# Side-chain replacements in a nanobody against a Streptococcus equi protein

The site on the crAss001_48 related protein of Streptococcus equi posed a problem of mixed chemistry. Its helices displayed acidic and basic side chains alongside nonpolar ones, so a binder had to accommodate both charges while covering a partly hydrophobic surface.

Target: MMFKKRIKDGKNHAIITGGAGYKTEDNKMKPHQKRFVEEYRQLTQRLSKLDKMLKKYAQGTLGFEPDCPIRLLQEQRRVMSEYVDILEARAKFEGVDLE

Starting nanobody: QVQLQESGGGLVQPGGSLRLSCSASGSTSGIRSTGWYRQALGKQRELVANILRPGSTYYIDSVKGRFTISRDNAKNMVYLQMNSLKPEDTAVYFCNAIARLGIYSVEKADYWGQGTQVTVSS

Predicted complex (target, then binder):
Amino acid sequence: MMFKKRIKDGKNHAIITGGAGYKTEDNKMKPHQKRFVEEYRQLTQRLSKLDKMLKKYAQGTLGFEPDCPIRLLQEQRRVMSEYVDILEARAKFEGVDLE
Amino acid sequence: QVQLQESGGGLVQPGGSLRLSCSASGSTSGIRSTGWYRQALGKQRELVANILRPGSTYYIDSVKGRFTISRDNAKNMVYLQMNSLKPEDTAVYFCNAIARLGIYSVEKADYWGQGTQVTVSS
């Protein structure tokens, strides 16, 4: 979970924003922006799962042997991590809130 | 934790040049991208330039060909060379870094410097 500033209004609602100074619009996302956010969400989920699997393998606690070389899966993880960095950079240039 | 500090701002005439520096200290190994933002009086902060961990650089259209972002990993420095400055470039310039908690963690933190003023006037 990304560090988020929590704004409390004192009644019954904690306001969580995706960051300072750029989340001011209603939810009028264009269709391609919605697809972009969904791509980012899926990629981060898959990266997290792959990373967890590889960490279990390194610790000797993975309950199965992967069918492909571990170094190839490690390379996939590296590439996916860089892709996440690119999507985050794109979000900044395109003004898309990924949270 | 990452601490960022900008320097190099000042007053310059139109057509002039400045080089901004951003020094990063602390747990800098997790930095995935560094960028420069600017905020003019009465306006929202806007992205200017971004450099990713592999070294690729990206710019908004209004500064392309005039500004260059670069990095010196040995010194933990990121620079913004600003040439052909225009009055429209007047703003407080902020260094920003995105860092991950681990190399492959999806969890990230944004870090910001205090800003350095750039004023372009005749």
């Amino acid at each position: 979970m990304m560090f988020k500033k929590r704004i409390k209004d004192g009644k019954n609602h904690a306001i969580i924003t995706g960051g300072a100074g750029y989340k001011t619009e209603d939810n009028k996302m264009k269709p391609h922006q919605k697809r972009f956010v969904e791509e980012y969400r899926q990629l981060t989920q898959r990266l997290s799962k792959l990373d967890k699997m590889l960490k279990k393998y390194a610790q000797g606690t993975l309950g199965f042997e992967p069918d492909c070389p571990i170094r190839l899966l490690q390379e996939q993880r590296r590439v996916m991590s860089e892709y996440v960095d690119i999507l985050e950079a794109r979000a900044k240039f395109e003004g898309v809130d990924l949270e | 934790q990452v601490q960022l500090q900008e320097s190099g701002g000042g007053l310059v005439q139109p057509g002039g040049s400045l080089r901004l520096s951003c020094s990063a200290s602390g747990s800098t190994s997790g930095i995935r991208s560094t960028g420069w933002y600017r905020q003019a009086l009465g306006k929202q902060r806007e992205l200017v330039a971004n450099i990713l961990r592999p070294g690729s650089t990206y710019y908004i259209d209004s500064v392309k060909g005039r500004f260059t972002i670069s990095r010196d990993n040995a010194k933990n420095m990121v620079y913004l060379q600003m040439n052909s400055l225009k009055p429209e470039d007047t703003a407080v310039y902020f260094c920003n870094a995105i860092a991950r908690l681990g190399i492959y963690s999806v969890e990230k933190a944004d870090y910001w410097g205090q800003g350095t003023q750039v004023t372009v006037s005749s």

All structures were predictions, and changes in binding were computed from them, not measured. Residues were numbered sequentially along each chain, without an antibody numbering scheme. Each nanobody mutant was compared with the parent sequence, meaning the best design up to that point.

## 1. I98L and K108R

In the binder's CDR3, Ile98 rested against target Lys92, while Lys108 touched target Met2 and formed a salt bridge with target Glu88. Replacing them with leucine and arginine was predicted to be tolerated, and the parent sequence was kept.

Leu98 contacted target Glu88 and Lys92, and Arg108 preserved the salt bridge while hydrogen bonding to target Tyr40. In the shifted pose, binder Asn96 and Asp110 also engaged target Lys92, without net benefit. Conserving nonpolar character and positive charge probably explained the neutral result.

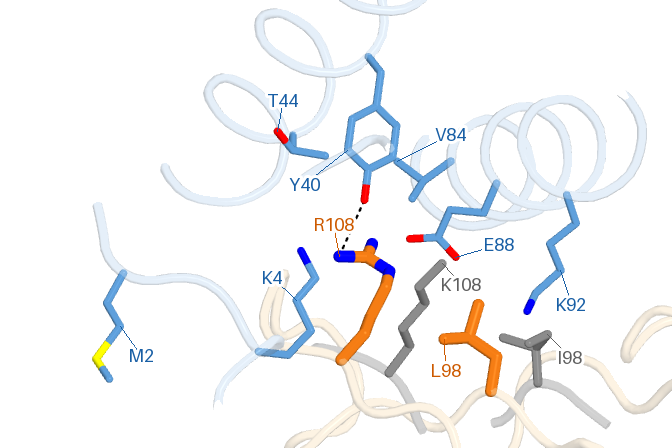
K108R and I98L near target Tyr40, Glu88 and Lys92, with old side chains in gray, new ones in orange and target residues in blue. These views use one predicted model apiece and draw its polar contacts as dashes; the discussion ignores those that don't recur across predictions.

## 2. L52I and Y104D

Leu52 in CDR2 lay against target Ile86, and Tyr104 in CDR3 covered target Asp51, Arg77 and Ser81. The mutant was predicted to be damaging and was discarded.

Ile52 reached target Asp85, Ile86 and Ala89. Asp104 formed a salt bridge with target Arg77 but lost the ring's other contacts. An ion pair may have been poor compensation for a broad aromatic surface, although the altered branching at position 52 could also have mattered.

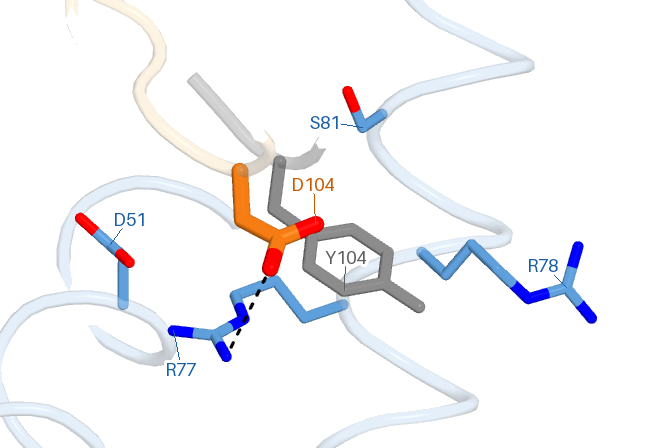
Y104D beside target Asp51, Arg77 and Ser81.

## 3. R32K and N50T

Arg32 in CDR1 formed a salt bridge with target Asp85 and a hydrogen bond with target Ser81, while Asn50 in CDR2 touched target Phe93. In the prediction, lysine and threonine were tolerated, leaving the parent sequence unchanged.

Lys32 gave up the hydrogen bond but paired with target Asp85 and Glu88, and Thr50 stayed against target Phe93. Binder Lys108 lost its salt bridge, and binder Ile98 left target Lys92. Retaining a cation at position 32 plausibly allowed these contacts to rearrange at little cost.

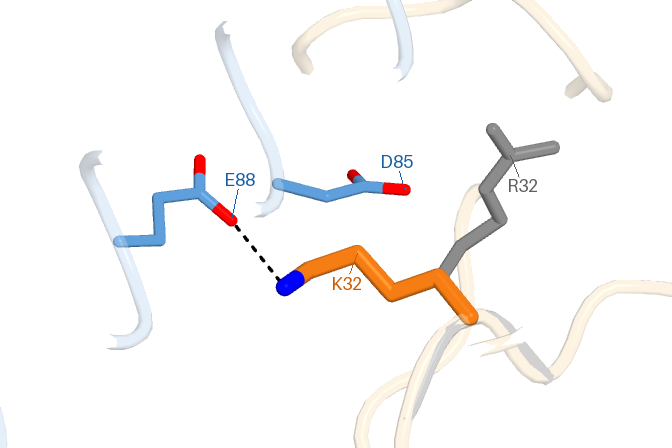
R32K with target Asp85 and Glu88, the old binder superimposed on the new pose.

## 4. R32L and R100F

Binder Arg32 paired with target Asp85, and Arg100 in CDR3 paired with target Asp85 and Glu88. Making both hydrophobic was predicted to be severely damaging.

The mutant could not be placed reliably on the target, so its contacts were unknown. The likely cause was the removal of positive partners from carboxylates, which are costly to bury against nonpolar groups.

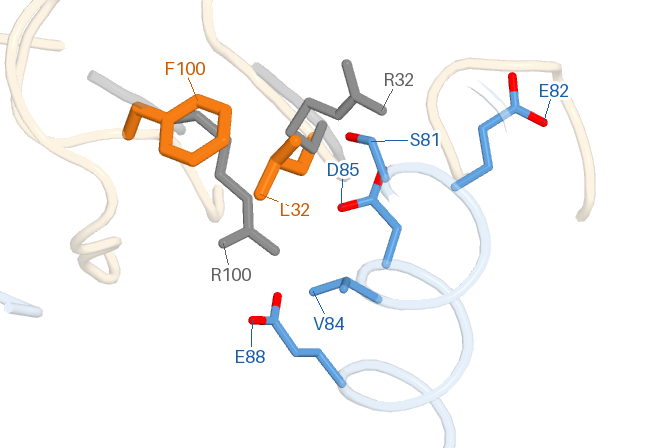
R32L and R100F laid onto the parent pose near target Ser81, Asp85 and Glu88.

## 5. S33A and D110E

Ser33 in CDR1 only grazed target Lys92, and Asp110 in CDR3 had no consistent partner. Together, the replacements were predicted to be advantageous, and both entered the parent sequence.

Glu110 formed a salt bridge with target Lys92, whereas Ala33 made no lasting contact. The pose shifted, bringing binder Leu52 against target Ala89. Glutamate's extra methylene probably put the charge within easier reach of the lysine, though a contribution from alanine was not excluded.

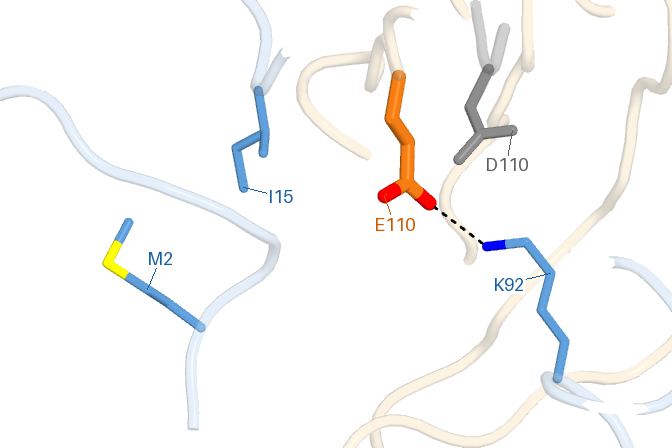
D110E alongside target Met2, Ile15 and Lys92.

## 6. E107Q and K108F

Within CDR3, Glu107 lacked a regular target contact, while Lys108 paired with target Glu88. The prediction for glutamine and phenylalanine here was strongly damaging.

No dependable complex emerged. Because arginine had been accepted at position 108, exchanging the positive charge for an aromatic ring was the likelier cause, but the two replacements were not separated.

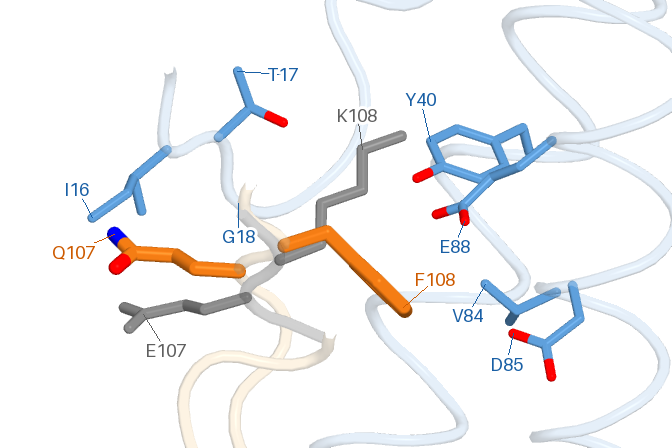
K108F and E107Q superimposed on the parent pose near target Tyr40, Asp85 and Glu88.

## 7. I98N and I103P

Binder Ile98 leaned on target Lys92, and Ile103, also in CDR3, brushed target Ser81. This pair of replacements was predicted to be tolerated but was not adopted.

Asn98 and Pro103 made only marginal contact with the same respective partners. Binder Lys108 gained a hydrogen bond to target Tyr40 while losing its packing against target Glu88. The nonpolar contact at position 98 thus appeared dispensable.

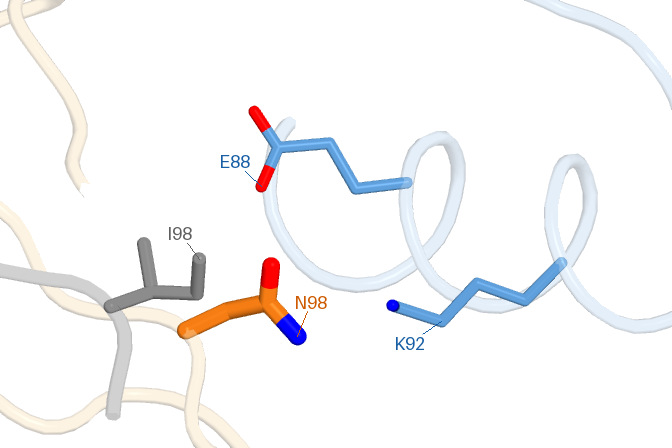
I98N next to target Glu88 and Lys92.

## 8. E107Y and A109E

Neither Glu107 nor Ala109 in CDR3 engaged the target consistently. Introducing tyrosine and glutamate was predicted to be damaging.

The pose moved, but the new side chains likewise found no stable partners. The contacts did not explain the loss.

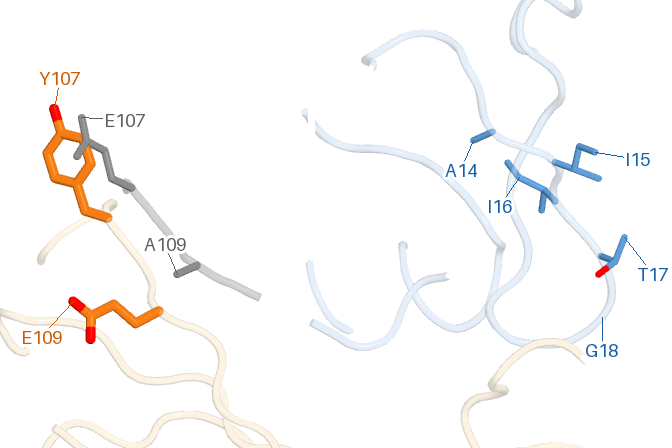
E107Y and A109E with the target segment from Ala14 to Gly18.

## 9. R32W and E110M

Binder Arg32 engaged target Ser81 and Asp85, and binder Glu110 paired with target Lys92. Their replacement by tryptophan and methionine was predicted to be highly damaging.

The modelled binding position became uncertain. Each replacement removed a charge complementary to the target, which probably drove the loss, and the bulk of tryptophan may have added to it.

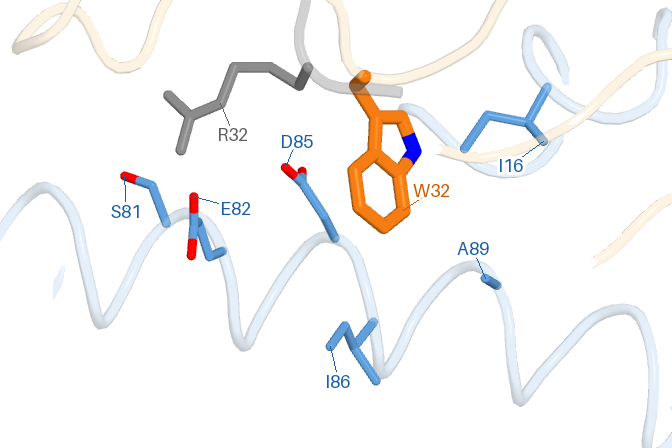
R32W near target Ser81, Asp85 and Ile86.

## 10. Y59Q and E107I

Tyr59 in CDR2 skimmed target Phe93, and binder Glu107 had no settled contact. Glutamine and isoleucine were predicted to be tolerated, and the parent sequence stood.

Gln59 remained at the fringe of target Phe93, Ile107 lightly touched target Phe3, and binder Ile98 separated from target Lys92. The peripheral location of both replaced residues probably accounted for the neutral outcome.

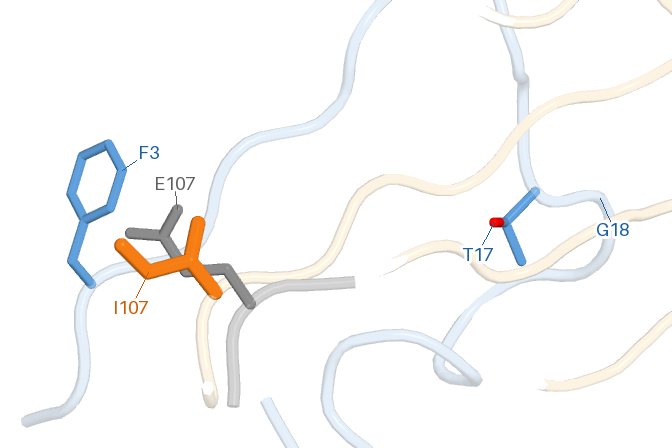
E107I with target Phe3, Thr17 and Gly18.

## 11. L52V and E107A

Binder Leu52 sat against target Ile86 and Ala89, whereas binder Glu107 had no regular partner. Shortening both side chains was predicted to be damaging.

Val52 touched target Asp85 and Ile86 but no longer Ala89, and binder Ala107 remained unengaged. Both mutants with a beta-branched residue at position 52 had lost ground, suggesting that leucine's shape suited this patch, although each carried another replacement.

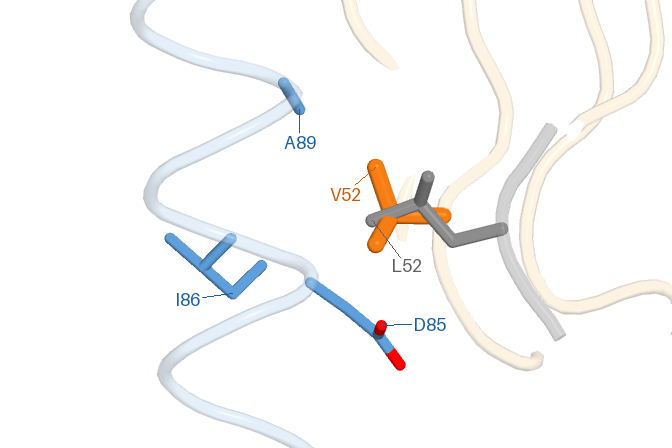
L52V beside target Asp85, Ile86 and Ala89.

## 12. I98N and E110D

Binder Ile98 and Glu110 both met target Lys92, through packing and a salt bridge respectively. The computed effect of replacing them was damaging.

Asn98 hydrogen bonded to that lysine, but Asp110 did not maintain the salt bridge. Binder Tyr104 moved from target Arg77 and Ser81 to target Leu54 and Lys55, and binder Arg32 lost its hydrogen bond. Since I98N had been tolerated in mutant 7, the shorter acid at position 110 was the more probable cause.

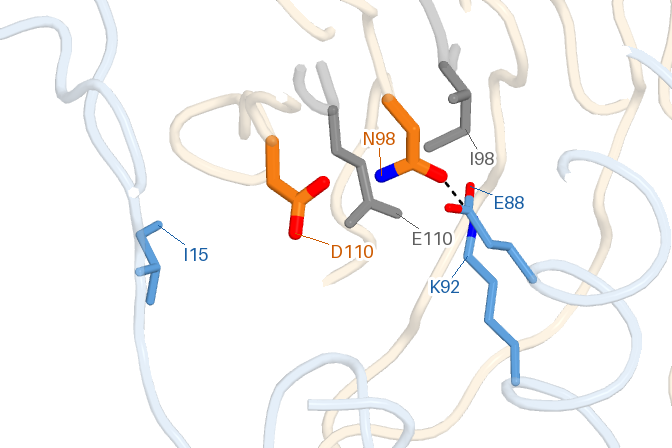
E110D and I98N around target Glu88 and Lys92.

## 13. R32Q and L101V

Binder Arg32 contacted target Ser81 and Asp85, while Leu101 in CDR3 had no persistent contact. The combination was predicted to be severely damaging.

No trustworthy pose was obtained. Glutamine can donate hydrogen bonds but carries no charge, so the result suggested that polarity alone was insufficient opposite target Asp85. An effect of valine on the loop remained possible.

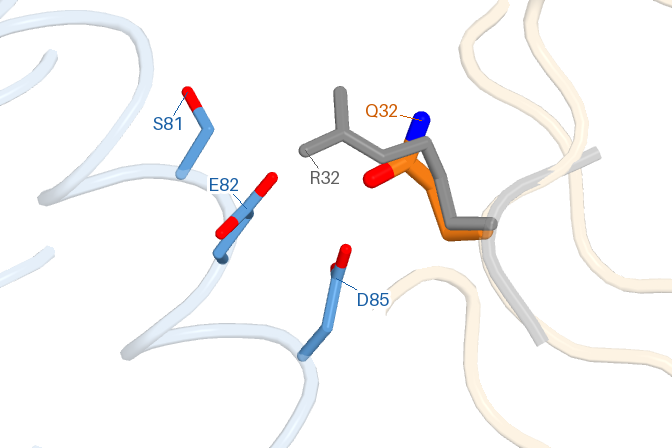
R32Q near target Ser81, Glu82 and Asp85.

## 14. R32S and Y58L

Binder Arg32, the partner of target Ser81 and Asp85, was replaced along with Tyr58 in CDR2, which lay on target Phe93. The mutant was predicted to be damaging.

Ser32 scarcely reached target Asp85, while Leu58 kept the phenylalanine contact. As the pose shifted, binder Asn50 and Ile98 lost their packing, but binder Arg53 formed a salt bridge with target Asp85. This substitute cation may explain why the loss was smaller than with other uncharged residues at position 32.

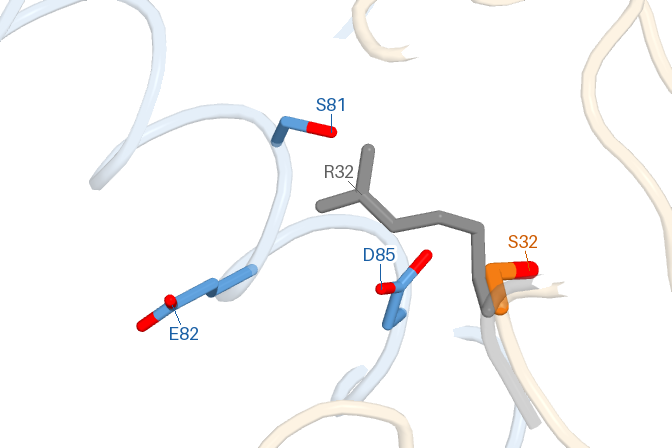
R32S with target Ser81, Glu82 and Asp85.

## 15. Y104F and K108R

Binder Tyr104 rested on target Arg77 and Ser81, and binder Lys108 paired with target Glu88. These conservative replacements were predicted to be damaging.

Phe104 relocated to target Lys55, and Arg108 formed salt bridges with target Asp85 and Glu88. K108R had been tolerated in mutant 1, which tentatively implicated the missing tyrosine hydroxyl, a group suited to these polar surroundings.

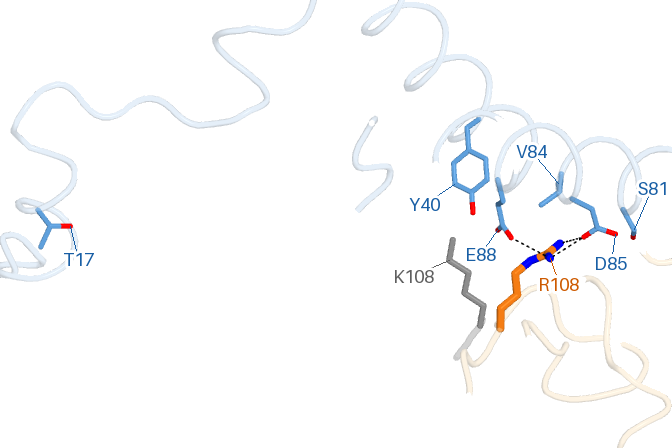
K108R among target Tyr40, Asp85 and Glu88.

## 16. R53A and Y58N

In CDR2, Arg53 had no sustained target contact, and Tyr58 lay against target Phe93. Alanine and asparagine were predicted to be advantageous and were carried into the parent sequence.

Asn58 still touched target Phe93, Ala53 was unengaged, and binder Ile98 lost contact with target Lys92. These contacts offered no clear reason for the gain, although smaller side chains may have let the loop settle more easily.

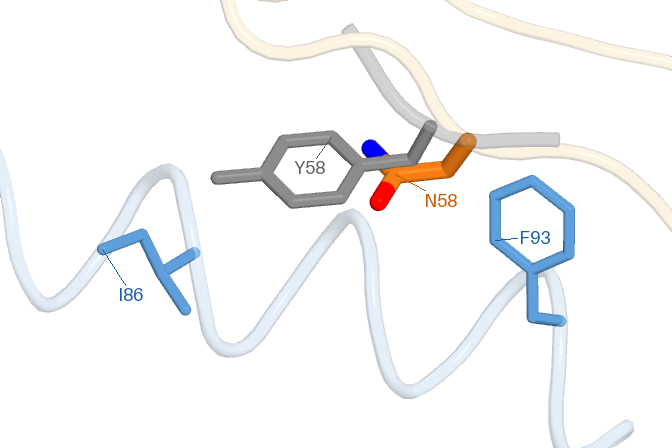
Y58N beside target Ile86 and Phe93.

## 17. G30L, P54G and I103P

Gly30 in CDR1 and Pro54 in CDR2 lacked stable target contacts, and binder Ile103 just reached target Ser81. The three replacements were predicted to be advantageous, and all were retained.

The Pro103 backbone accepted a hydrogen bond from target Arg77, Gly54 grazed target Glu82, and Leu30 found no regular partner. Binder Leu52 gained packing against target Asp85 and Ile86. In exchange, binder Arg32, Leu47 and Asn50 lost contacts with target Ser81, Lys92 and Phe93 respectively, and binder Arg100 approached the similarly charged target Arg77.

Moving glycine and proline residues changes backbone freedom, so the loops may have fitted better overall. I103P had brought no gain in mutant 7, and no single replacement could be credited.

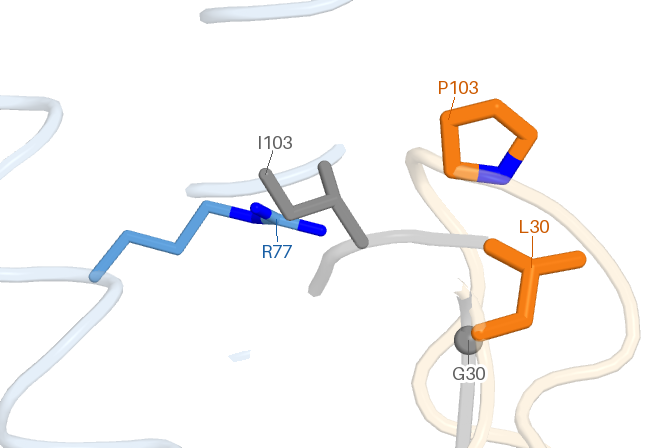
I103P and G30L with target Arg77, the old binder superimposed on the new pose.

## The resulting design and the target's preferences

Mutant 17 was the best design, with a large predicted advantage over the starting nanobody. It carried G30L, S33A, R53A, P54G, Y58N, I103P and D110E.

Final nanobody: QVQLQESGGGLVQPGGSLRLSCSASGSTSLIRATGWYRQALGKQRELVANILAGGSTNYIDSVKGRFTISRDNAKNMVYLQMNSLKPEDTAVYFCNAIARLGPYSVEKAEYWGQGTQVTVSS

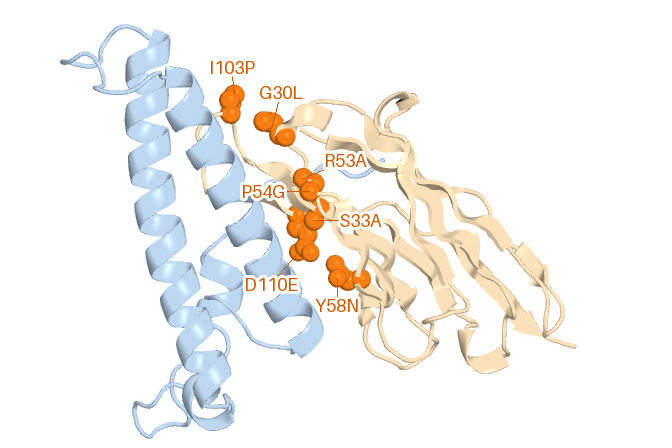
The whole final complex, with the target in pale blue, the binder in pale orange and side chains that differ from the start as orange spheres.

The final interface was modelled with confidence. Binder Tyr104 lay on target Leu54 and Lys55, and binder Val106 on target Leu47 and Ser48. Binder Arg100 now hydrogen bonded to target Ser81, while binder Tyr111, Trp112 and Gln114 met target Phe3, Lys4 and Met1 respectively.

Above all, the predictions favored complementary charges along one target helix: a cation at binder position 32 for target Asp85, another at 108 for target Glu88, and the reach of glutamate at 110 for target Lys92. Around these, they appeared to prefer leucine at 52 against target Ile86 and Ala89, and tyrosine at 104. Target Phe93 was covered by binder Leu47, Asn58 and Ile60, with no need for an aromatic residue at 58.

Because replacements were tested in combination, these individual preferences remained inferences. The predictions argued against beta-branching at 52, aspartate or phenylalanine at 104, a shorter acid at 110 and, most strongly, removing the positive charge at 32 or 108.